Sixteen antibody variants against an IrrE N-terminal-like domain

Target, IrrE N-terminal-like domain-containing protein (possibly one domain of it): MKFKNAKGEKFDIEFRKPNKRFFGEDCDGYCTAKRVVINPDRTDQTQLNTIIHEVAHAFFWDKKEYEIKRYADTMSRLLYNELKWRKSIDKSKEK
Starting antibody Fv, heavy and light chains: VH: QVQLKESGPGLVQPSQTLSLTCTVSGFDLDYYSVNWVRQATGRGLEWMGGVNRDDIKAYNSALKSRLTITRDTSKSQVFLKMHSLQSEDTATYYCARGRDYSSHTIDGLDAWGQGTTVTVSS VL: DIQMTQSPASLSASLGETVTIECRASEDIDDFLAWYQQKPGKSPQLLIYNADVLATGVPSRFSGSGSGTQYSLKINSLQSEDVASYFCQHAVMIPQTFGGGTKLELK

A model of the two together, with the target as the first chain:
Amino acid sequence: MKFKNAKGEKFDIEFRKPNKRFFGEDCDGYCTAKRVVINPDRTDQTQLNTIIHEVAHAFFWDKKEYEIKRYADTMSRLLYNELKWRKSIDKSKEK
Amino acid sequence: QVQLKESGPGLVQPSQTLSLTCTVSGFDLDYYSVNWVRQATGRGLEWMGGVNRDDIKAYNSALKSRLTITRDTSKSQVFLKMHSLQSEDTATYYCARGRDYSSHTIDGLDAWGQGTTVTVSS
Amino acid sequence: DIQMTQSPASLSASLGETVTIECRASEDIDDFLAWYQQKPGKSPQLLIYNADVLATGVPSRFSGSGSGTQYSLKINSLQSEDVASYFCQHAVMIPQTFGGGTKLELK
Repeated sequence: MKFKNAKGEKFDIEFRKPNKRFFGEDCDGYCTAKRVVINPDRTDQTQLNTIIHEVAHAFFWDKKEYEIKRYADTMSRLLYNELKWRKSIDKSKEK
Repeated sequence: QVQLKESGPGLVQPSQTLSLTCTVSGFDLDYYSVNWVRQATGRGLEWMGGVNRDDIKAYNSALKSRLTITRDTSKSQVFLKMHSLQSEDTATYYCARGRDYSSHTIDGLDAWGQGTTVTVSS
Repeated sequence: DIQMTQSPASLSASLGETVTIECRASEDIDDFLAWYQQKPGKSPQLLIYNADVLATGVPSRFSGSGSGTQYSLKINSLQSEDVASYFCQHAVMIPQTFGGGTKLELK
């Protein structure tokens, strides 16, 4: 999957386990200048939170970790818990 | 405009302490790391250490026992202090900026000072 | 500790040639690799980061490639201003190790 931030910079979103030697075993995901990596060995709700969190870093690299965390926790609660948004059921056809 | 400038003494005697200052402008230390890198004449680059935007320090293990990096964000300055200088510490010393998207990764050193040459001699 | 092995140590090439410089990491660094150019008497400048992303203002004749433990810097159509030393660096968490460098000269 691909997206662009507000400056038009391109990013890839990859679903794969972060390298535990570099990031430890508890890493849910990370962002670089060209990619967002999301740990697929997490619940759908955790993956949604992590997607929002790391994409926010791609848009707002000048924000502190606690600000991004609060934003992602709030957005994932609103979307997943309150509004009941879920992943598409046709994802297997897309692969 | 992003700039980094190293300043300090050019000549230091053996066993003395080196003190260098990196003065930055055009960016905020609250959002970028600053790293110290040195290069002896005709040699490769050696990462010495750095301080990130959360004031977390990291040091090259070979230098850790005699190296201290600190910063003053209100003055836009990063400091290097290295004790017990020897002749093999003669080098050009650079400060360089790294971007932290999060606390996990750095995209390389995207802006460098022009360097300051330090000679260790009697 | 991650070791960076760079080859060749020196290189002579003619204007207009394509040159390739290699960098090998002692373990998989997941594209956390940067390339720097240092012209004689100047400070290093970032060319490429994340293995294949050009830094701002770098000419498109420079390109990076590779993955895992093997990475390359390629210079197409060599120009006289490309006479420099080139260094790779792993950038995992905190930059720790540079390659030994490659000195590029004109024939």

The antibody faces a mixed surface. Target residues R16, R21, K34, R35, K63 and K64 supply positive charge, F22, F23, Y30 and W61 supply aromatic surface, and E54 and E65 add negative charge. In the starting model, the heavy chain covered W61 and the stretch from C31 to A33, while the light chain set acidic residues against the target's arginines and lysines. Residues are numbered sequentially along each chain.

The structures and outcomes below are all computed, not measured: each effect rests on how a structure prediction model scored the interface. Each variant was built on the current lead, the best design so far.

The first variant carried heavy D107→G. D107 sat in CDR-H3 and packed against target A33. On the target, this was a probable wash, so the starting design remained the current lead. G107 made no steady contact, which suggests that the small patch against A33 contributed little.

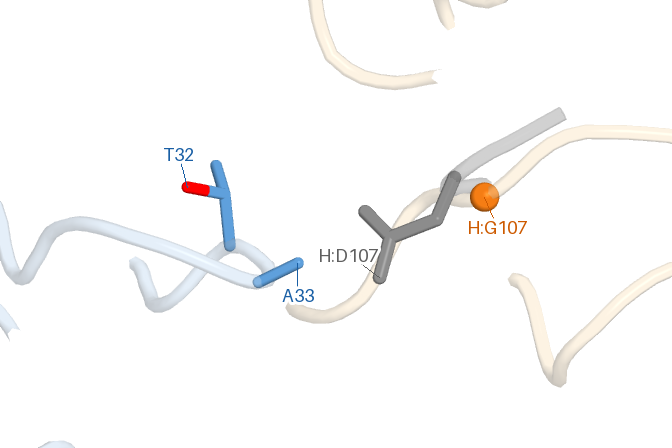
Heavy D107→G, with the old side chain in gray, the new residue in orange and target residues T32 and A33 in blue. Throughout, dashed lines are the polar contacts of just the one model drawn; the text goes by what most predictions agree on, which may be fewer bonds.

Next came light D52→E. D52, in CDR-L2, formed a salt bridge with target K34. For this variant, we'd expect binding to be on par with the current lead's, and the lead stayed as it was. E52 kept the salt bridge, probably because both side chains carry the same negative charge.

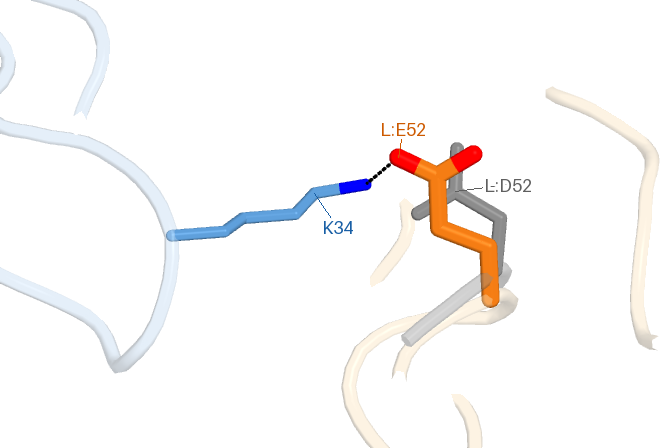
Light D52→E beside target K34.

The next variant paired heavy T105→F/D107→N, both in CDR-H3. T105 packed on target F23 and its side chain hydrogen-bonded to the backbone of C31; D107 touched A33. Scored against the current lead, the pair's predicted binding was judged equivalent, and neither edit was carried forward. F105 only grazed C31 and N107 only grazed A33, while heavy Y31 gained a contact with K63. That gain may have offset the losses, though the contacts can't settle it.

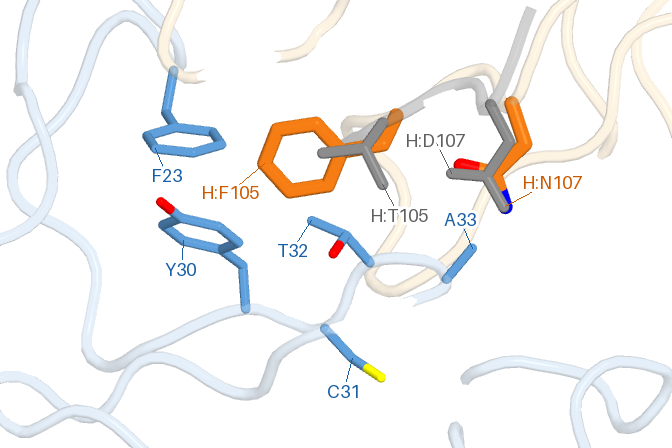
Heavy T105→F/D107→N with target residues F23, Y30, C31, T32 and A33.

Heavy D54→Y/D55→G and light I94→N were then tried together. In CDR-H2, D54 made slight contact with target K64 and D55 made none; I94, in CDR-L3, also lacked a steady contact. Carrying all three, the binder was predicted to form an interaction that matched the current lead's, which was kept. Y54 packed on and hydrogen-bonded to E65, but G55 and N94 touched nothing steadily. The new contacts at the rim evidently added little to the prediction.

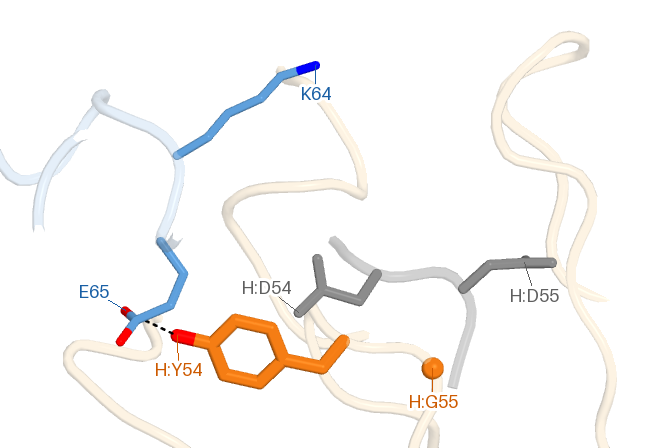
Heavy D54→Y/D55→G with target residues K64 and E65.

Another triple joined heavy R53→N with light E27→Q/D31→R. R53 hydrogen-bonded to the backbones of target W61 and K63. E27 formed a salt bridge with R21, and D31 did so with K34 and R35. On the target, this was a probable impairment, and the current lead was unchanged. The model gave no reliable placement for the new residues. The light-chain edits removed two negative charges and added a positive one opposite a basic surface, a plausible cause, but the three effects can't be separated.

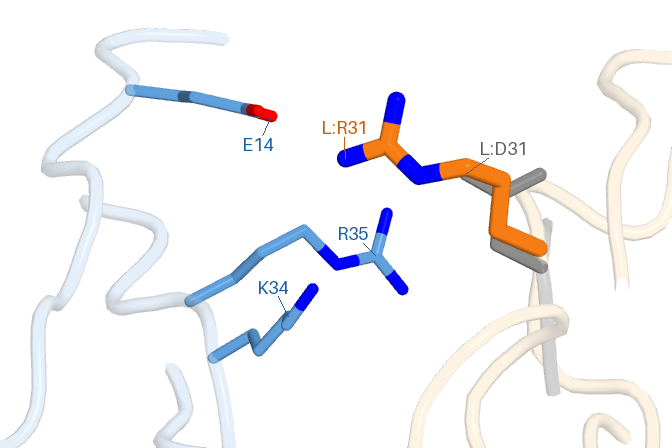
Light D31→R with target residues E14, K34 and R35.

Heavy T105→N was combined with light E27→Y/D52→Y. T105 contacted F23 and the C31 backbone, while E27 and D52 held salt bridges with target R21 and K34. For this variant, we'd expect binding to be weaker than the current lead's, so the lead stood. Again the new side chains could not be placed with confidence. Losing two acids that faced basic residues may have hurt, although T105→N could also have contributed.

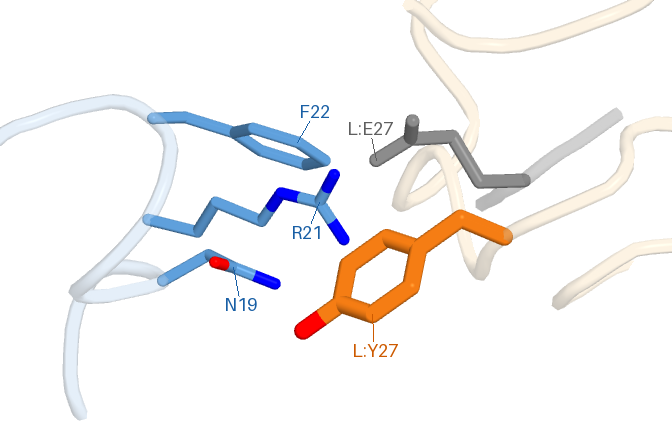
Light E27→Y with target residues N19, R21 and F22.

Light N50→E was tested alone. N50, in CDR-L2, packed on target K34 and hydrogen-bonded to it through its own backbone. Scored against the current lead, this variant's predicted binding was judged better, and it became the new lead. E50 kept those contacts and added a salt bridge with R35, a hydrogen bond to T32 and another to the backbone of A33. The negative charge probably suited this basic corner, even though light D31 lost its own salt bridge with R35.

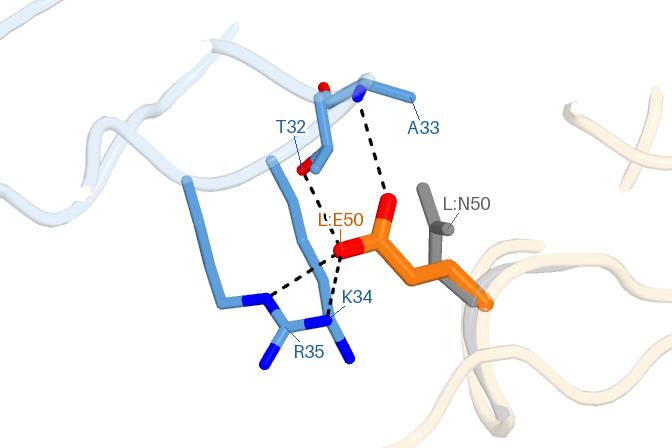
Light N50→E with target residues T32, A33, K34 and R35.

On that background came heavy R99→D with light D28→S/D31→S. R99 packed on target W61, D28 grazed F22, and D31 held a salt bridge with K34. Carrying these substitutions, the binder was predicted to form an interaction weaker than the current lead's, and the lead was retained. D99 and S28 made no steady contact, S31 only brushed R35, and the whole antibody settled in a different pose. Loss of the D31 charge may be part of the story, but the shifted pose blurs any single cause.

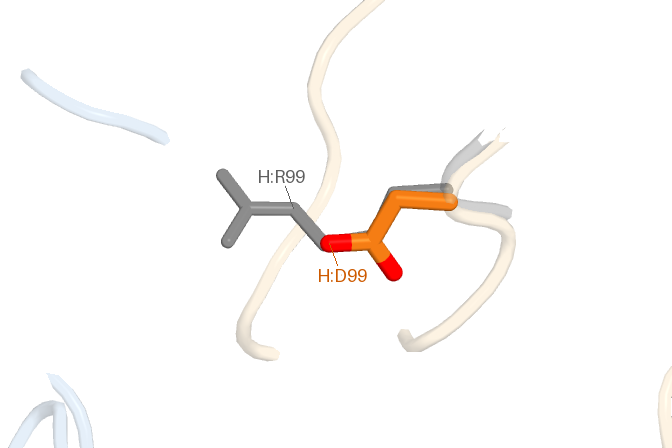
Heavy R99→D with the old binder laid onto the new pose, where no target residue lies close enough to be drawn.

The next variant combined heavy D100→G with light I94→T/P95→L. D100 barely met target W61, and neither I94 nor P95 had a steady contact. On the target, this was a probable improvement, and all three edits were carried forward. L95 now packed on F22 and T94 touched it lightly, while G100 made no steady contact. Greasy L95 against aromatic F22 is a reasonable explanation, but no variant isolated it, and contacts shifted elsewhere too.

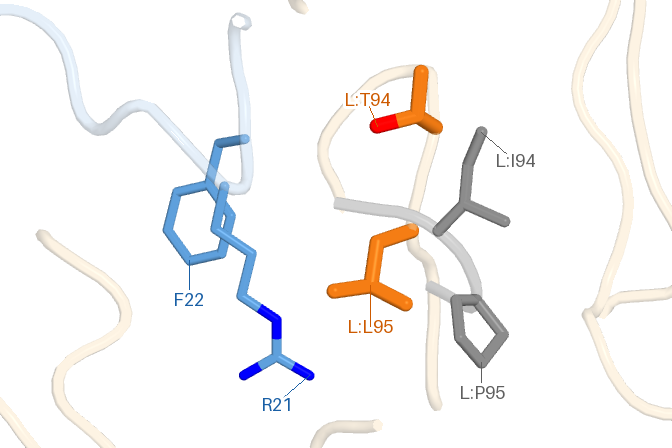
Light I94→T/P95→L with the old binder laid onto the new pose and target residues R21 and F22 shown.

Heavy S102→Y was paired with light E50→K. S102 packed on target Y30 and hydrogen-bonded to E54 and the C31 backbone; E50 held its salt bridge with R35 and its hydrogen bonds around T32 to K34. For this variant, we'd expect binding to be far weaker than the current lead's, which was kept. Y102 retained only the Y30 contact, and K50 sat near R35 with the same charge. That repulsion probably contributed, but the lost S102 hydrogen bonds could matter as well.

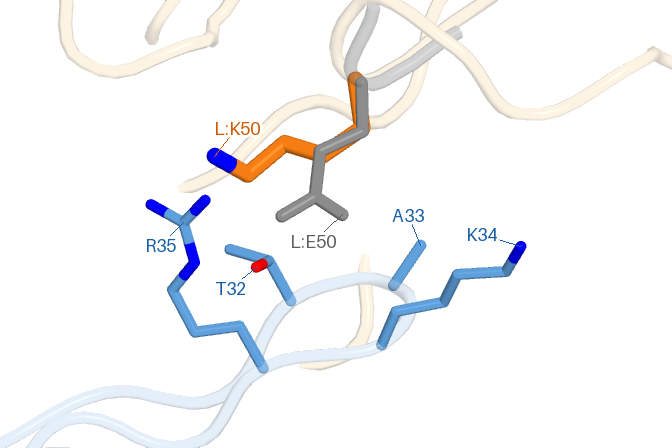
Light E50→K with target residues T32, A33, K34 and R35.

Heavy Y32→N/R99→M changed two residues that both packed on target W61. Scored against the current lead, the pair's predicted binding was judged worse, and the lead did not change. N32 merely grazed W61 and M99 lost steady contact. Heavy D107 gained contacts with T32 and A33, apparently without making up the difference. Reduced cover over the large aromatic W61 is the likely reason, with the two edits' shares unknown.

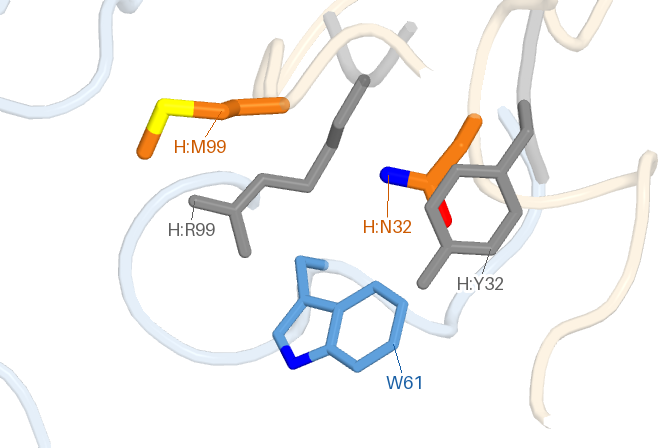
Heavy Y32→N/R99→M beside target W61.

Light E50→N then restored the original residue at position 50 while keeping the other accepted edits. E50 was still bonded to R35, T32 and the A33 backbone. Carrying N50, the binder was predicted to form an interaction that matched the current lead's, and E50 stayed. N50 kept its packing and backbone hydrogen bond at K34 but lost the salt bridge. Heavy D107 and light E27 gained contacts, which may have compensated; E50's advantage therefore seems to depend on the surrounding design.

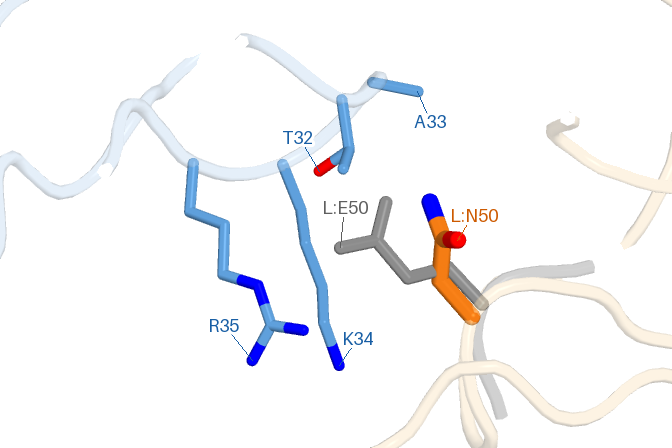
Light E50→N with target residues T32, A33, K34 and R35.

Heavy S103→P was joined with light V53→I. S103, in CDR-H3, had no steady contact, and V53, in CDR-L2, lightly touched target K34. On the target, this was a probable improvement, and both edits entered the new lead. P103 packed on E65 and I53 packed more fully on K34. The larger I53 side chain offers more surface for that contact, but the gain belongs to the pair.

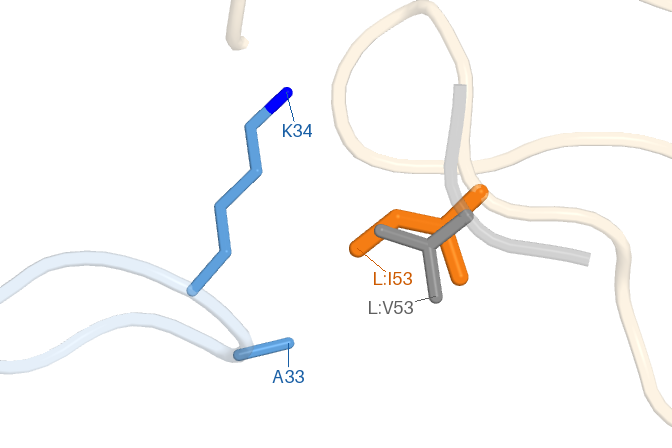
Light V53→I with target residues A33 and K34.

Heavy Y32→L was combined with light F32→Y/H90→G. Heavy Y32 packed on target W61, light F32 on F22, F23, Y30 and T32, and H90 on F22. For this variant, we'd expect binding to be far weaker than the current lead's, so the lead held. L32 and G90 made no steady contact, and Y32 in the light chain kept only F22 and T32. Heavy Y101 also lost several contacts. The shrunken aromatic and nonpolar packing is a likely cause, shared among three edits.

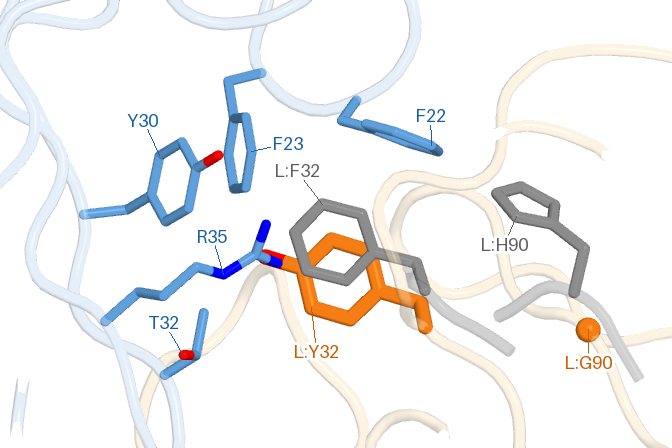
Light F32→Y/H90→G with target residues F22, F23, Y30, T32 and R35.

Heavy Y101→H was a single substitution in CDR-H3. Y101 packed on target C31, T32, A33, A58 and W61, and its backbone hydrogen-bonded to H57. Scored against the current lead, this variant's predicted binding was judged equivalent, and Y101 stayed. H101 kept everything except the A58 contact. Another aromatic ring could evidently do much the same job.

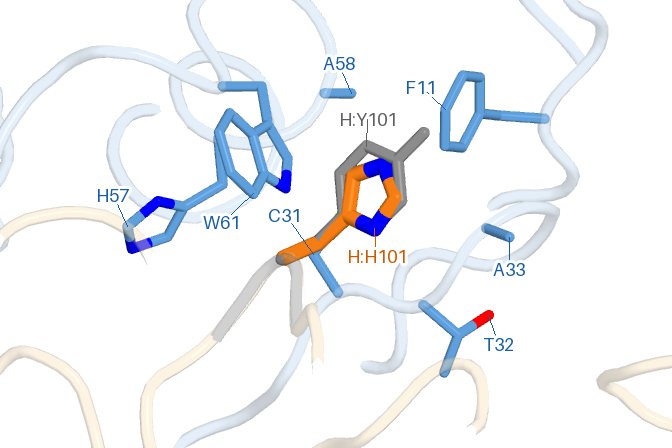
Heavy Y101→H with target residues F11, C31, T32, A33, H57, A58 and W61.

Finally, heavy T105→F met light T94→I. T105 packed on target F23 and Y30 and hydrogen-bonded to the C31 backbone; T94 hydrogen-bonded to the backbone of F22. Carrying both, the binder was predicted to form an interaction weaker than the current lead's, which remained in place. F105 packed on T32 and I94 on F22, but neither nonpolar side chain could replace the lost hydrogen bonds. That probably mattered, although the edits were not separated.

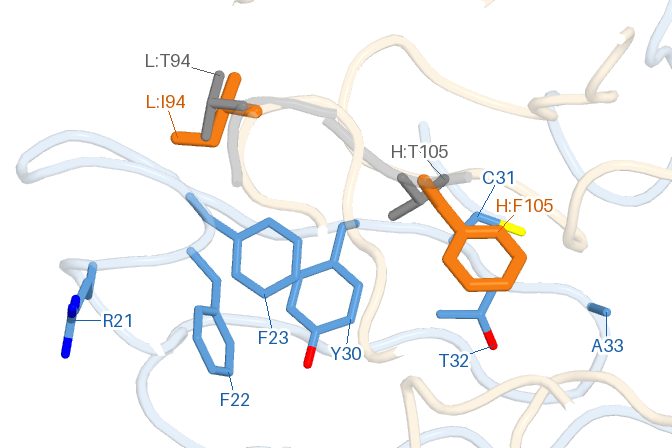
Heavy T105→F and light T94→I with target residues R21, F22, F23, Y30, C31, T32 and A33.

The overall best was therefore the variant that added heavy S103→P and light V53→I. Relative to the start it carries heavy D100→G/S103→P and light N50→E/V53→I/I94→T/P95→L, and its predicted binding is far better.

Final antibody Fv, heavy and light chains: VH: QVQLKESGPGLVQPSQTLSLTCTVSGFDLDYYSVNWVRQATGRGLEWMGGVNRDDIKAYNSALKSRLTITRDTSKSQVFLKMHSLQSEDTATYYCARGRGYSPHTIDGLDAWGQGTTVTVSS VL: DIQMTQSPASLSASLGETVTIECRASEDIDDFLAWYQQKPGKSPQLLIYEADILATGVPSRFSGSGSGTQYSLKINSLQSEDVASYFCQHAVMTLQTFGGGTKLELK

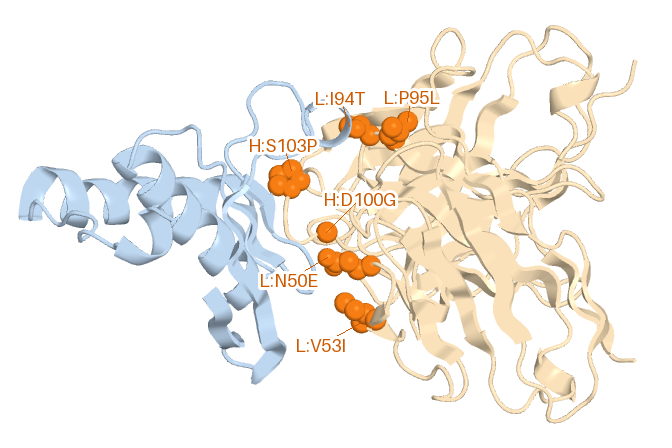
The whole final complex, with the target in pale blue, the binder in pale orange and the side chains that differ from the start as orange spheres.

What does this target want from a binder? The predictions favor acidic light-chain residues facing its basic patch: E27 toward R21, D31 toward K34, and D or E at 52 toward K34. Neutral or positive replacements at 27 and 31, and Y at 52, appeared only in weaker variants, always alongside other edits. At light 50, E helped on the original background but N matched it later; K is best avoided, though its poor result came in a pair.

On the heavy chain, the predictions favor an aromatic at 101, where Y and H performed alike, and Y32 with R99 over W61. R53 and S102 are worth keeping for their hydrogen bonds, though their replacements were tested only in combinations. T105 is the safer choice: F was neutral in one pair and weaker in another, and N fell in a weaker triple. Positions 54 and 107 look tolerant.

Around F22, the light chain seems to want nonpolar or aromatic cover from F32, H90 and L95, plus a small polar T94. I53 over K34 and P103 against E65 arrived together in a better variant, so they are reasonable to keep, with their separate worth still open.